Side chains at a minibinder interface

A glutamate sits beside a phenylalanine and a methionine, a negative charge at the edge of a greasy patch. This surface belongs to our target, the anaerobic ribonucleoside-triphosphate reductase-activating protein from Fusobacteriota.

Target sequence: MKIIKIFKETISDGFGFRYSIYFSGCTHYCEGCHNHETWKGDIGRVLDEEYMDEIAREINGNSMLDGITLSGGDPFFNPEELLKFLGEIKARTHKNIWSYTGYTFENLLTDPVMRECLDYIDVLVDGKFQKTDYHPELHFRGSSNQRIIDVKESLKNDKIITLEF

The 63-residue minibinder meets it with two helices and their connecting loop.

Starting design: RTLAEFLPELRRRAQQVAEDYVEQMAFPAGQRPPAPPDYDRLFDQLQRLVAKMTRLWIEEQRQ

Predicted complex (target, then binder):
């Protein structure tokens, strides 16, 4: 698993102030996607133990942060590695976690590893960006087909529960 | 921390948030296209930053 960018205190991709991590790799070939070079998952810095320690220290050393956001290509490109990361970062930082994905929530439920990742994610912004549904005024999403999902409530109630911002 | 130490840190953090926001809005993400900055939204979030940092600094003084 490789990280291509971190925005250490940002406001664009989740509620409040976020530590935003951009992972390499994507299996979605969205029309109008600017991030074509991340599709292979071969760019960025390897997430080793030292880098994980750095990230945890930066998050815990910043009391302004409301949470962590996972983005980039698609964090679910490497589900086994994502699950390991989620377990470690949740245990070390105790921050709420938002994640973007081009998958749908329903798709993630069908894969055992991806489903297990949802146990660590508080808010999921799901769905492929669709140029025909583009609305620049939308908060935290690019196109109206995408959803902002309360993961825990959706799993508890066995139906999609969305959040408004 | 003294006021003389707090104020430069507040300024540095506000500048960093603004610079990162502008960079992030231009940064390509797989599921969200780049967009021009919304400076009204940035201003609102900078007000939240100032309020939160000031509150934390005041609470720090009580300890």
């Amino acid at each position: 698993m490789k990280i291509i960018k971190i925005f250490k205190e940002t406001i664009s991709d989740g509620f409040g102030f976020r530590y935003s991590i951009y992972f390499s790799g994507c299996t979605h070939y969205c029309e109008g996607c600017h991030n074509h070079e991340t599709w292979k998952g071969d760019i960025g810095r390897v997430l080793d133990e030292e880098y994980m320690d750095e990230i945890a220290r930066e998050i815990n050393g910043n009391s302004m942060l409301d949470g962590i956001t996972l983005s980039g290509g698609d964090p679910f490109f490497n589900p086994e590695e994502l699950l390991k990361f989620l377990g470690e970062i949740k245990a070390r930082t105790h921050k709420n976690i938002w994640s973007y994905t081009g998958y749908t929530f329903e798709n993630l439920l069908t894969d055992p590893v991806m489903r297990e990742c949802l146990d660590y994610i508080d808010v999921l912004v799901d769905g492929k960006f669709q140029k025909t549904d583009y609305h620049p005024e939308l908060h935290f999403r690019g196109s109206s087909n995408q959803r902002i999902i309360d993961v825990k409530e959706s799993l508890k109630n066995d139906k999609i529960i969305t959040l408004e911002f | 921390r003294t006021l003389a130490e707090f104020l430069p840190e507040l300024r540095r953090r506000a500048q960093q948030v603004a610079e990162d926001y502008v960079e992030q809005m231009a940064f390509p993400a797989g599921q969200r296209p780049p967009a021009p900055p919304d400076y009204d939204r940035l201003f609102d979030q900078l007000q939240r930053l100032v309020a939160k940092m000031t509150r934390l600094w005041i609470e720090e003084q009580r300890q």

All structures and binding outcomes here are computational estimates, and none has been measured. Each round mutates the running best, initially the starting design. Mutations are always in the binder, and the residues they contact are the target's.

Q: Do P33K and L56I make this a weaker binder?

A: No, predicted binding is about unchanged. In the loop, proline rests against target F129 and Y134, while lysine finds no steady partner. On helix 2, either residue at 56 only grazes target S63 and M64.

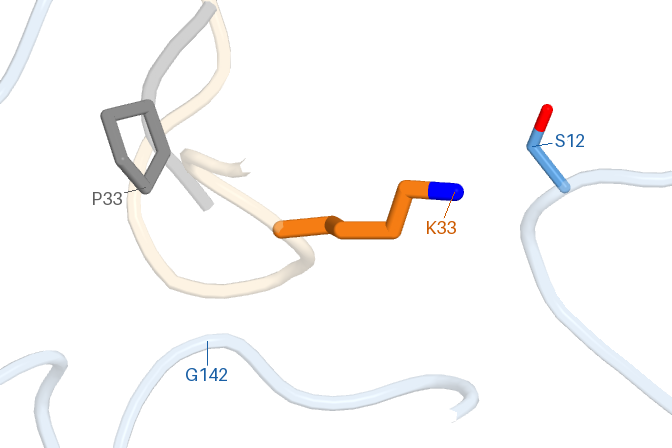
P33K near target S12 and G142, with the old binder laid onto the new pose, the old side chain gray, the new one orange and target residues blue. Each close-up shows one of several predicted models, with close polar atoms joined by dashes; only those that persist from model to model count as bonds in the text.

Q: Would you expect P33F to destabilise the complex?

A: No, modelled stability stays about the same. Phenylalanine only brushes target F129, so the proline's packing seems to contribute little.

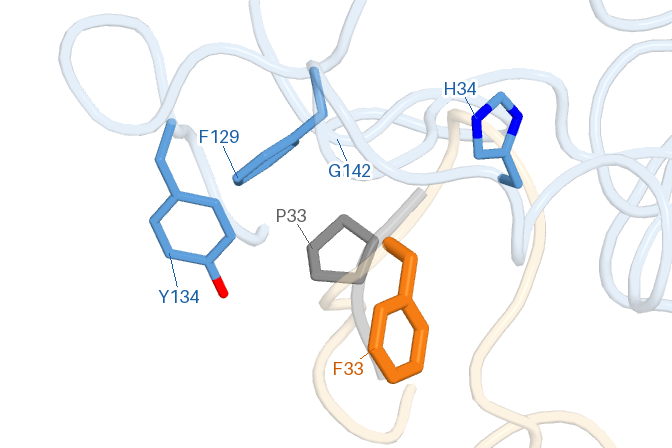
P33F among target H34, F129, Y134 and G142.

Q: How do Q24Y and K52I change binding?

A: They sharply erode predicted binding. On helix 1, Q24 hydrogen-bonds to target T10, S12, D13, S20 and Y22, while K52 on helix 2 forms a salt bridge with target D66. The variant cannot be placed reliably. Tyrosine may be too bulky for that polar pocket, and isoleucine has no charge to offer.

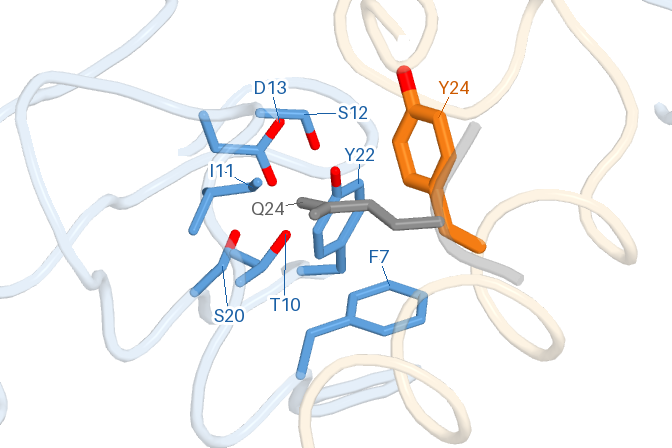
Q24Y with target F7, T10, S12, D13, S20 and Y22.

Q: Is Q31I predicted to improve on the running best?

A: No, the two are roughly equal. This loop glutamine touches target T101 and G102 and hydrogen-bonds to F129 and Q146. Isoleucine lies against target G73, D74, Y100 and T101, perhaps an even trade of polar bonds for packing.

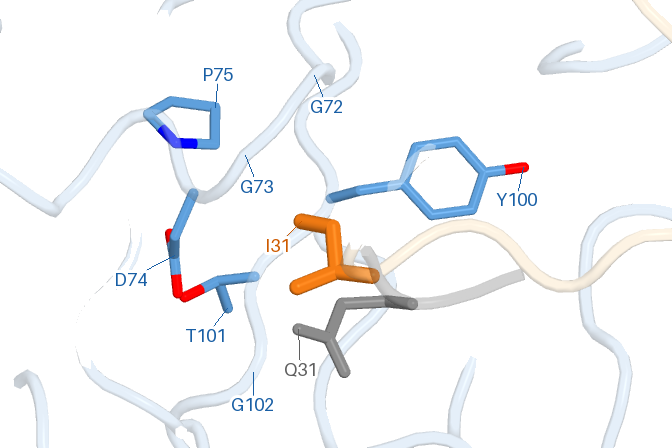
Q31I beside target G73, D74, Y100, T101 and G102.

Q: Do Q24Y and F27E make the binder stickier?

A: No, far less sticky by prediction, with no trustworthy placement. Besides disturbing the Q24 network, the pair puts a charge where the loop's F27 covers target K5, F7 and Y22. Q24Y is a recurring suspect, though it is not tested alone.

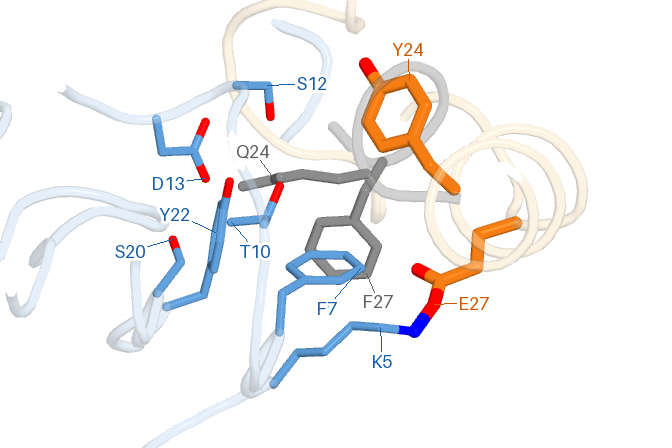
Q24Y and F27E with target K5, F7, S12, D13 and Y22.

Q: Do Y21L and Q31S weaken binding?

A: No, computed binding holds about level. On helix 1, Y21 leans on target I11 and S12, whereas leucine scarcely reaches S12. Serine at 31 exchanges the glutamine's contacts for target Y100. New hydrogen bonds from binder R41 and Q45 may compensate.

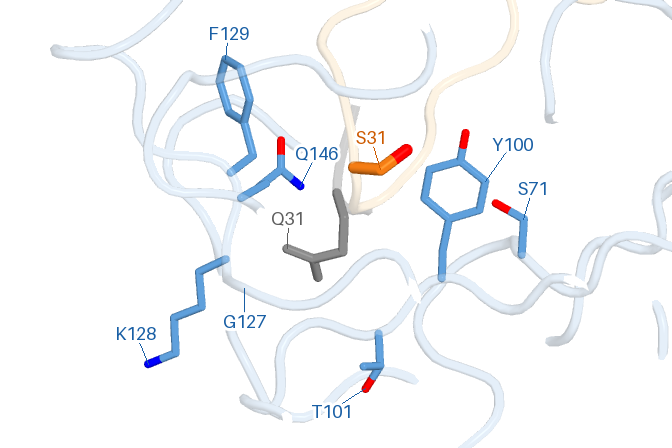
Q31S near target Y100, T101, F129 and Q146.

Q: Would you expect L49Y to destabilise the complex?

A: No, the modelled complex is greatly stabilised, and L49Y joins the running best. On helix 2, leucine contacts target F17 and M64. Tyrosine keeps both, and also packs against and hydrogen-bonds to target E9. A ring tipped with a hydroxyl plausibly suits a greasy patch bordered by a carboxylate.

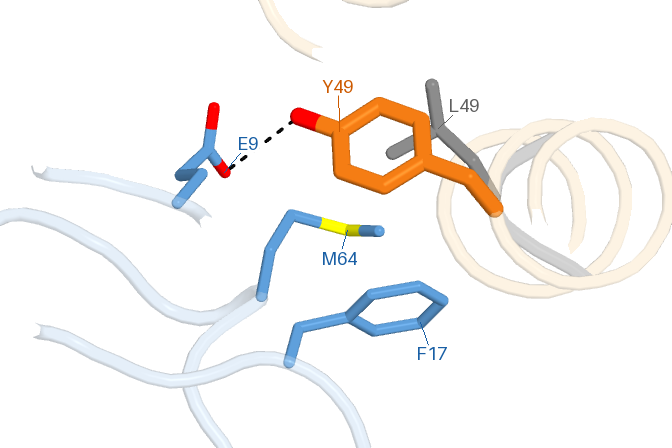
L49Y with target E9, F17 and M64.

Q: What do R13Y and R41P do to binding?

A: They erode predicted binding severely, leaving no dependable arrangement to inspect. On helix 1, R13 pairs with target E9 and hydrogen-bonds to N62, and tyrosine cannot supply its charge. R41 only skims target H139, but proline may distort helix 2. Either could be responsible.

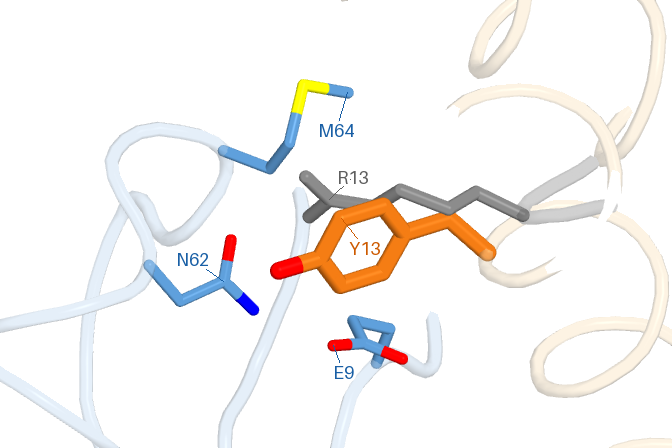
R13Y near target E9, N62 and M64.

Q: Is K52R predicted to be an improvement?

A: No, it is roughly equal, so lysine stays. Both residues lie along target F17 and M64, hydrogen-bond to the M64 backbone and pair with D66. Either long, positive side chain appears to serve.

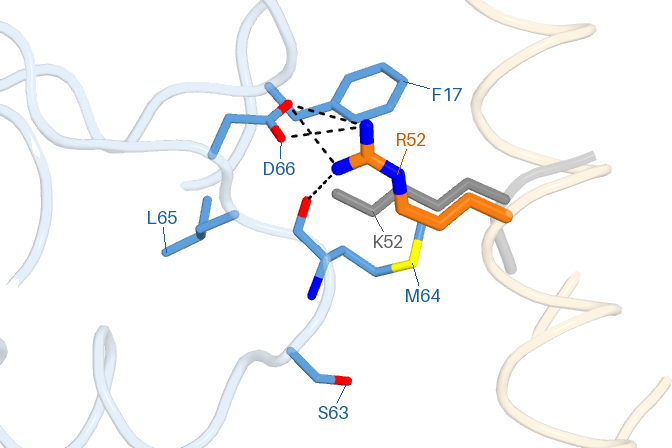
K52R beside target F17, M64 and D66.

Q: Do Q24V and Y49F make the binder stickier?

A: No, it is predicted to be much less sticky. Valine still touches target F7 but loses the glutamine's hydrogen bonds to S12, D13 and Y22. Phenylalanine preserves the tyrosine's packing without its bond to target E9. Packing alone seems insufficient, though we cannot divide the cost between the mutations.

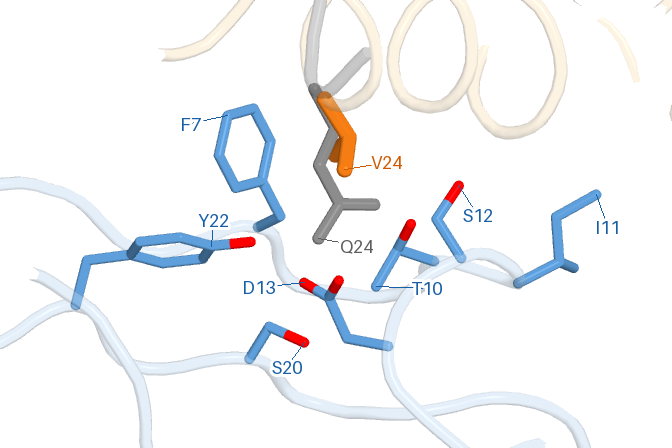
Q24V with target F7, T10, S12, D13 and Y22.

Q: Does K52S make a weaker binder?

A: Yes, predicted binding is weaker. Serine still touches target M64 but gives up F17, the backbone hydrogen bond and the D66 salt bridge. Taken with K52R, this suggests that reach and positive charge matter here.

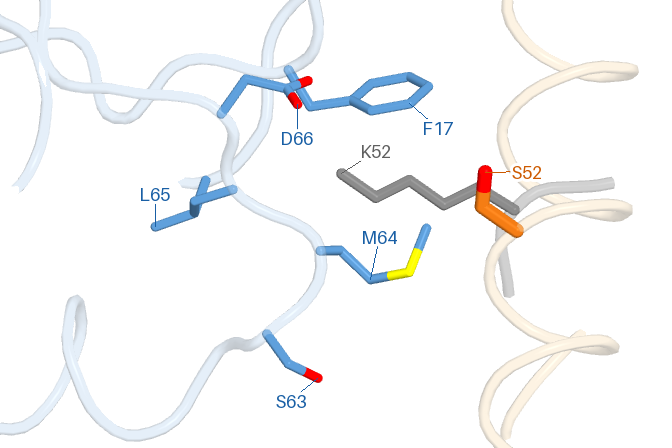
K52S near target F17, M64 and D66.

Q: Would you expect V17H and M53F to destabilise the complex?

A: Yes, the modelled complex is less stable. On helix 1, histidine keeps the valine's contact with target E9, bonds to its backbone and reaches F17. On helix 2, either residue at 53 meets target M64. Binder D20 loses target F7, but the contacts do not clearly explain the decline.

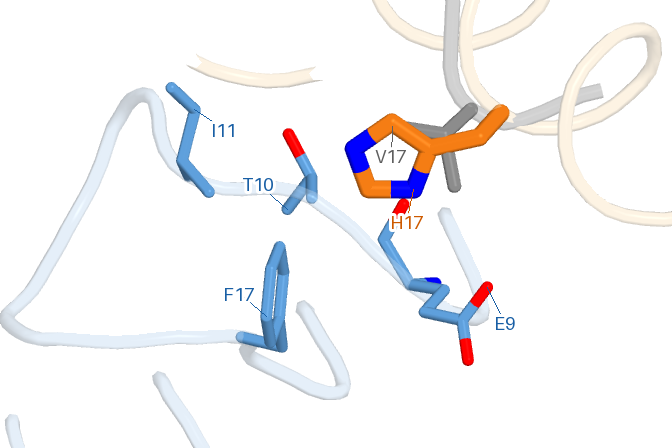
V17H among target E9, T10, I11 and F17.

Q: How do R32K and Y49R change binding?

A: They erode computed binding heavily. In the loop, lysine at 32 loses target R141 but gains a salt bridge with D13. Arginine at 49 pairs with target E9 but leaves F17. Added charge pairs apparently cannot offset what is lost, which may include the ring's fit.

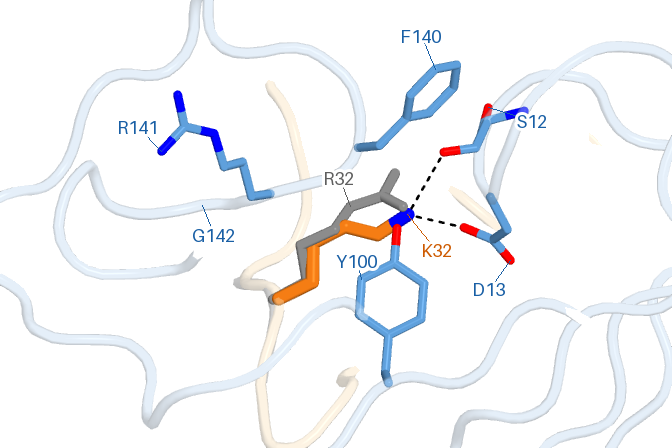
R32K with target S12, D13, Y100 and R141.

Q: Are F27M and Q45G predicted to improve on the running best?

A: Yes, they are an improvement, and both are carried forward. Methionine keeps the phenylalanine's contacts with target K5, F7 and Y22. On helix 2, glycine largely relinquishes target I11, while binder R41 gains hydrogen bonds to the backbone of target E137 and L138. A small repositioning may help, but neither mutation can be credited alone.

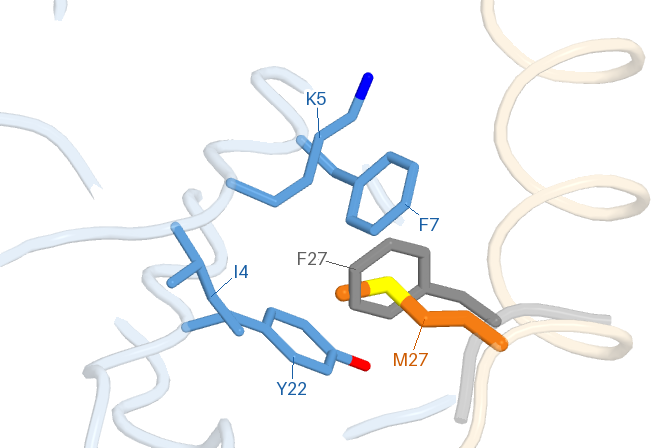
F27M beside target I4, K5, F7 and Y22.

Q: Do Y49E and K52L make the binder stickier?

A: No, far less sticky by prediction. Glutamate replaces the hydrogen bond to target E9 with a nearby like charge, which probably repels. Leucine still touches target M64 but loses its backbone bond, along with F17 and D66. Binder R41 also loses its new bonds.

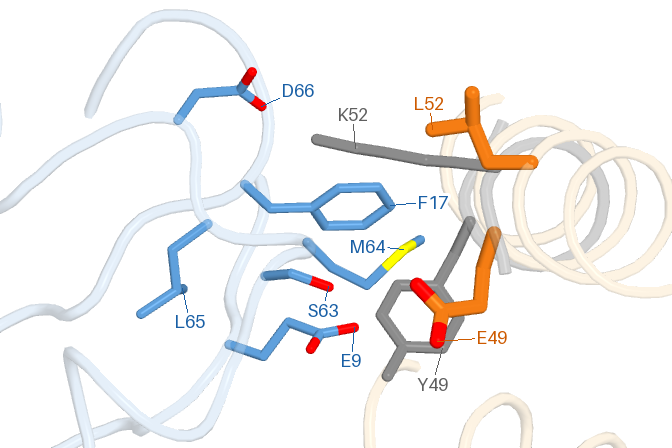
K52L and Y49E with target E9, F17, M64 and D66.

Q: Do V17L and D20S weaken binding?

A: No, predicted binding is about the same, and neither is kept. On helix 1, leucine sits more fully against target E9 and I11, while serine mostly withdraws from F7. The effects may cancel, or both may be small.

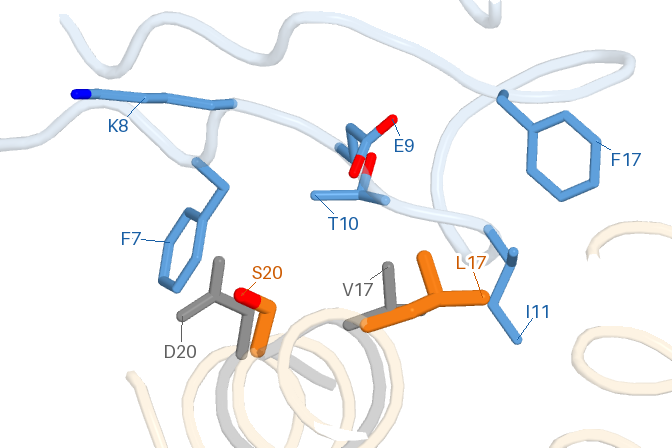
V17L and D20S near target F7, E9, I11 and F17.

Q: Would you expect A29M and Y49G to destabilise the complex?

A: Yes, the modelled complex is greatly destabilised. In the loop, methionine keeps the alanine's contact with target Y22 and adds D13. Glycine abandons target E9 and hardly meets F17 or M64, making the missing tyrosine the likelier cause.

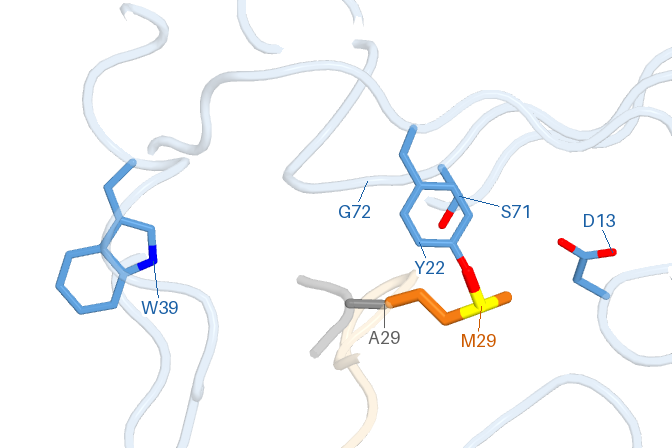
A29M among target D13, Y22, W39, S71 and G72.

Q: How does A29L change binding?

A: It leaves predicted binding much as it is. Leucine rests on target Y22 just as alanine does, so the extra bulk seems to buy nothing.

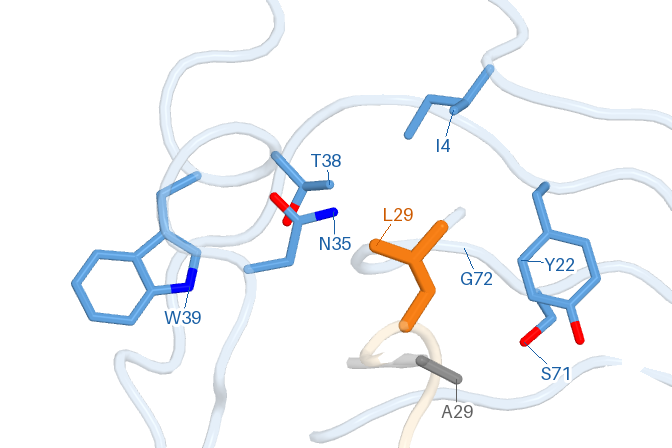
A29L near target Y22, N35, T38 and W39.

The best design overall carries L49Y, F27M and Q45G. It has a confidently modelled interface and is predicted to bind far better than the start.

Final design: RTLAEFLPELRRRAQQVAEDYVEQMAMPAGQRPPAPPDYDRLFDGLQRYVAKMTRLWIEEQRQ

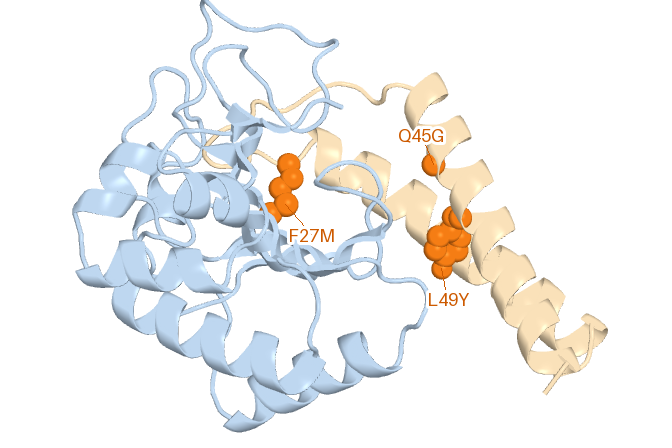
The whole final complex, with the target pale blue, the binder pale orange and side chains that differ from the start as orange spheres.

What, then, does this target want? The predictions most clearly favor tyrosine at binder position 49, covering target F17 and M64 while bonding to E9, and lysine or arginine at 52, reaching target D66. On evidence from paired mutations, they also favor glutamine at 24 for the pocket of target S12, D13 and Y22, and keeping arginine at 13 and 41. Methionine at 27, against target F7 and Y22, is favored together with glycine at 45.

Binder positions 29, 31 and 33 tolerate some variety. The predictions argue against shortening 52 to serine and, less directly, against tyrosine or valine at 24, a charged residue or glycine at 49, and proline at 41 in helix 2.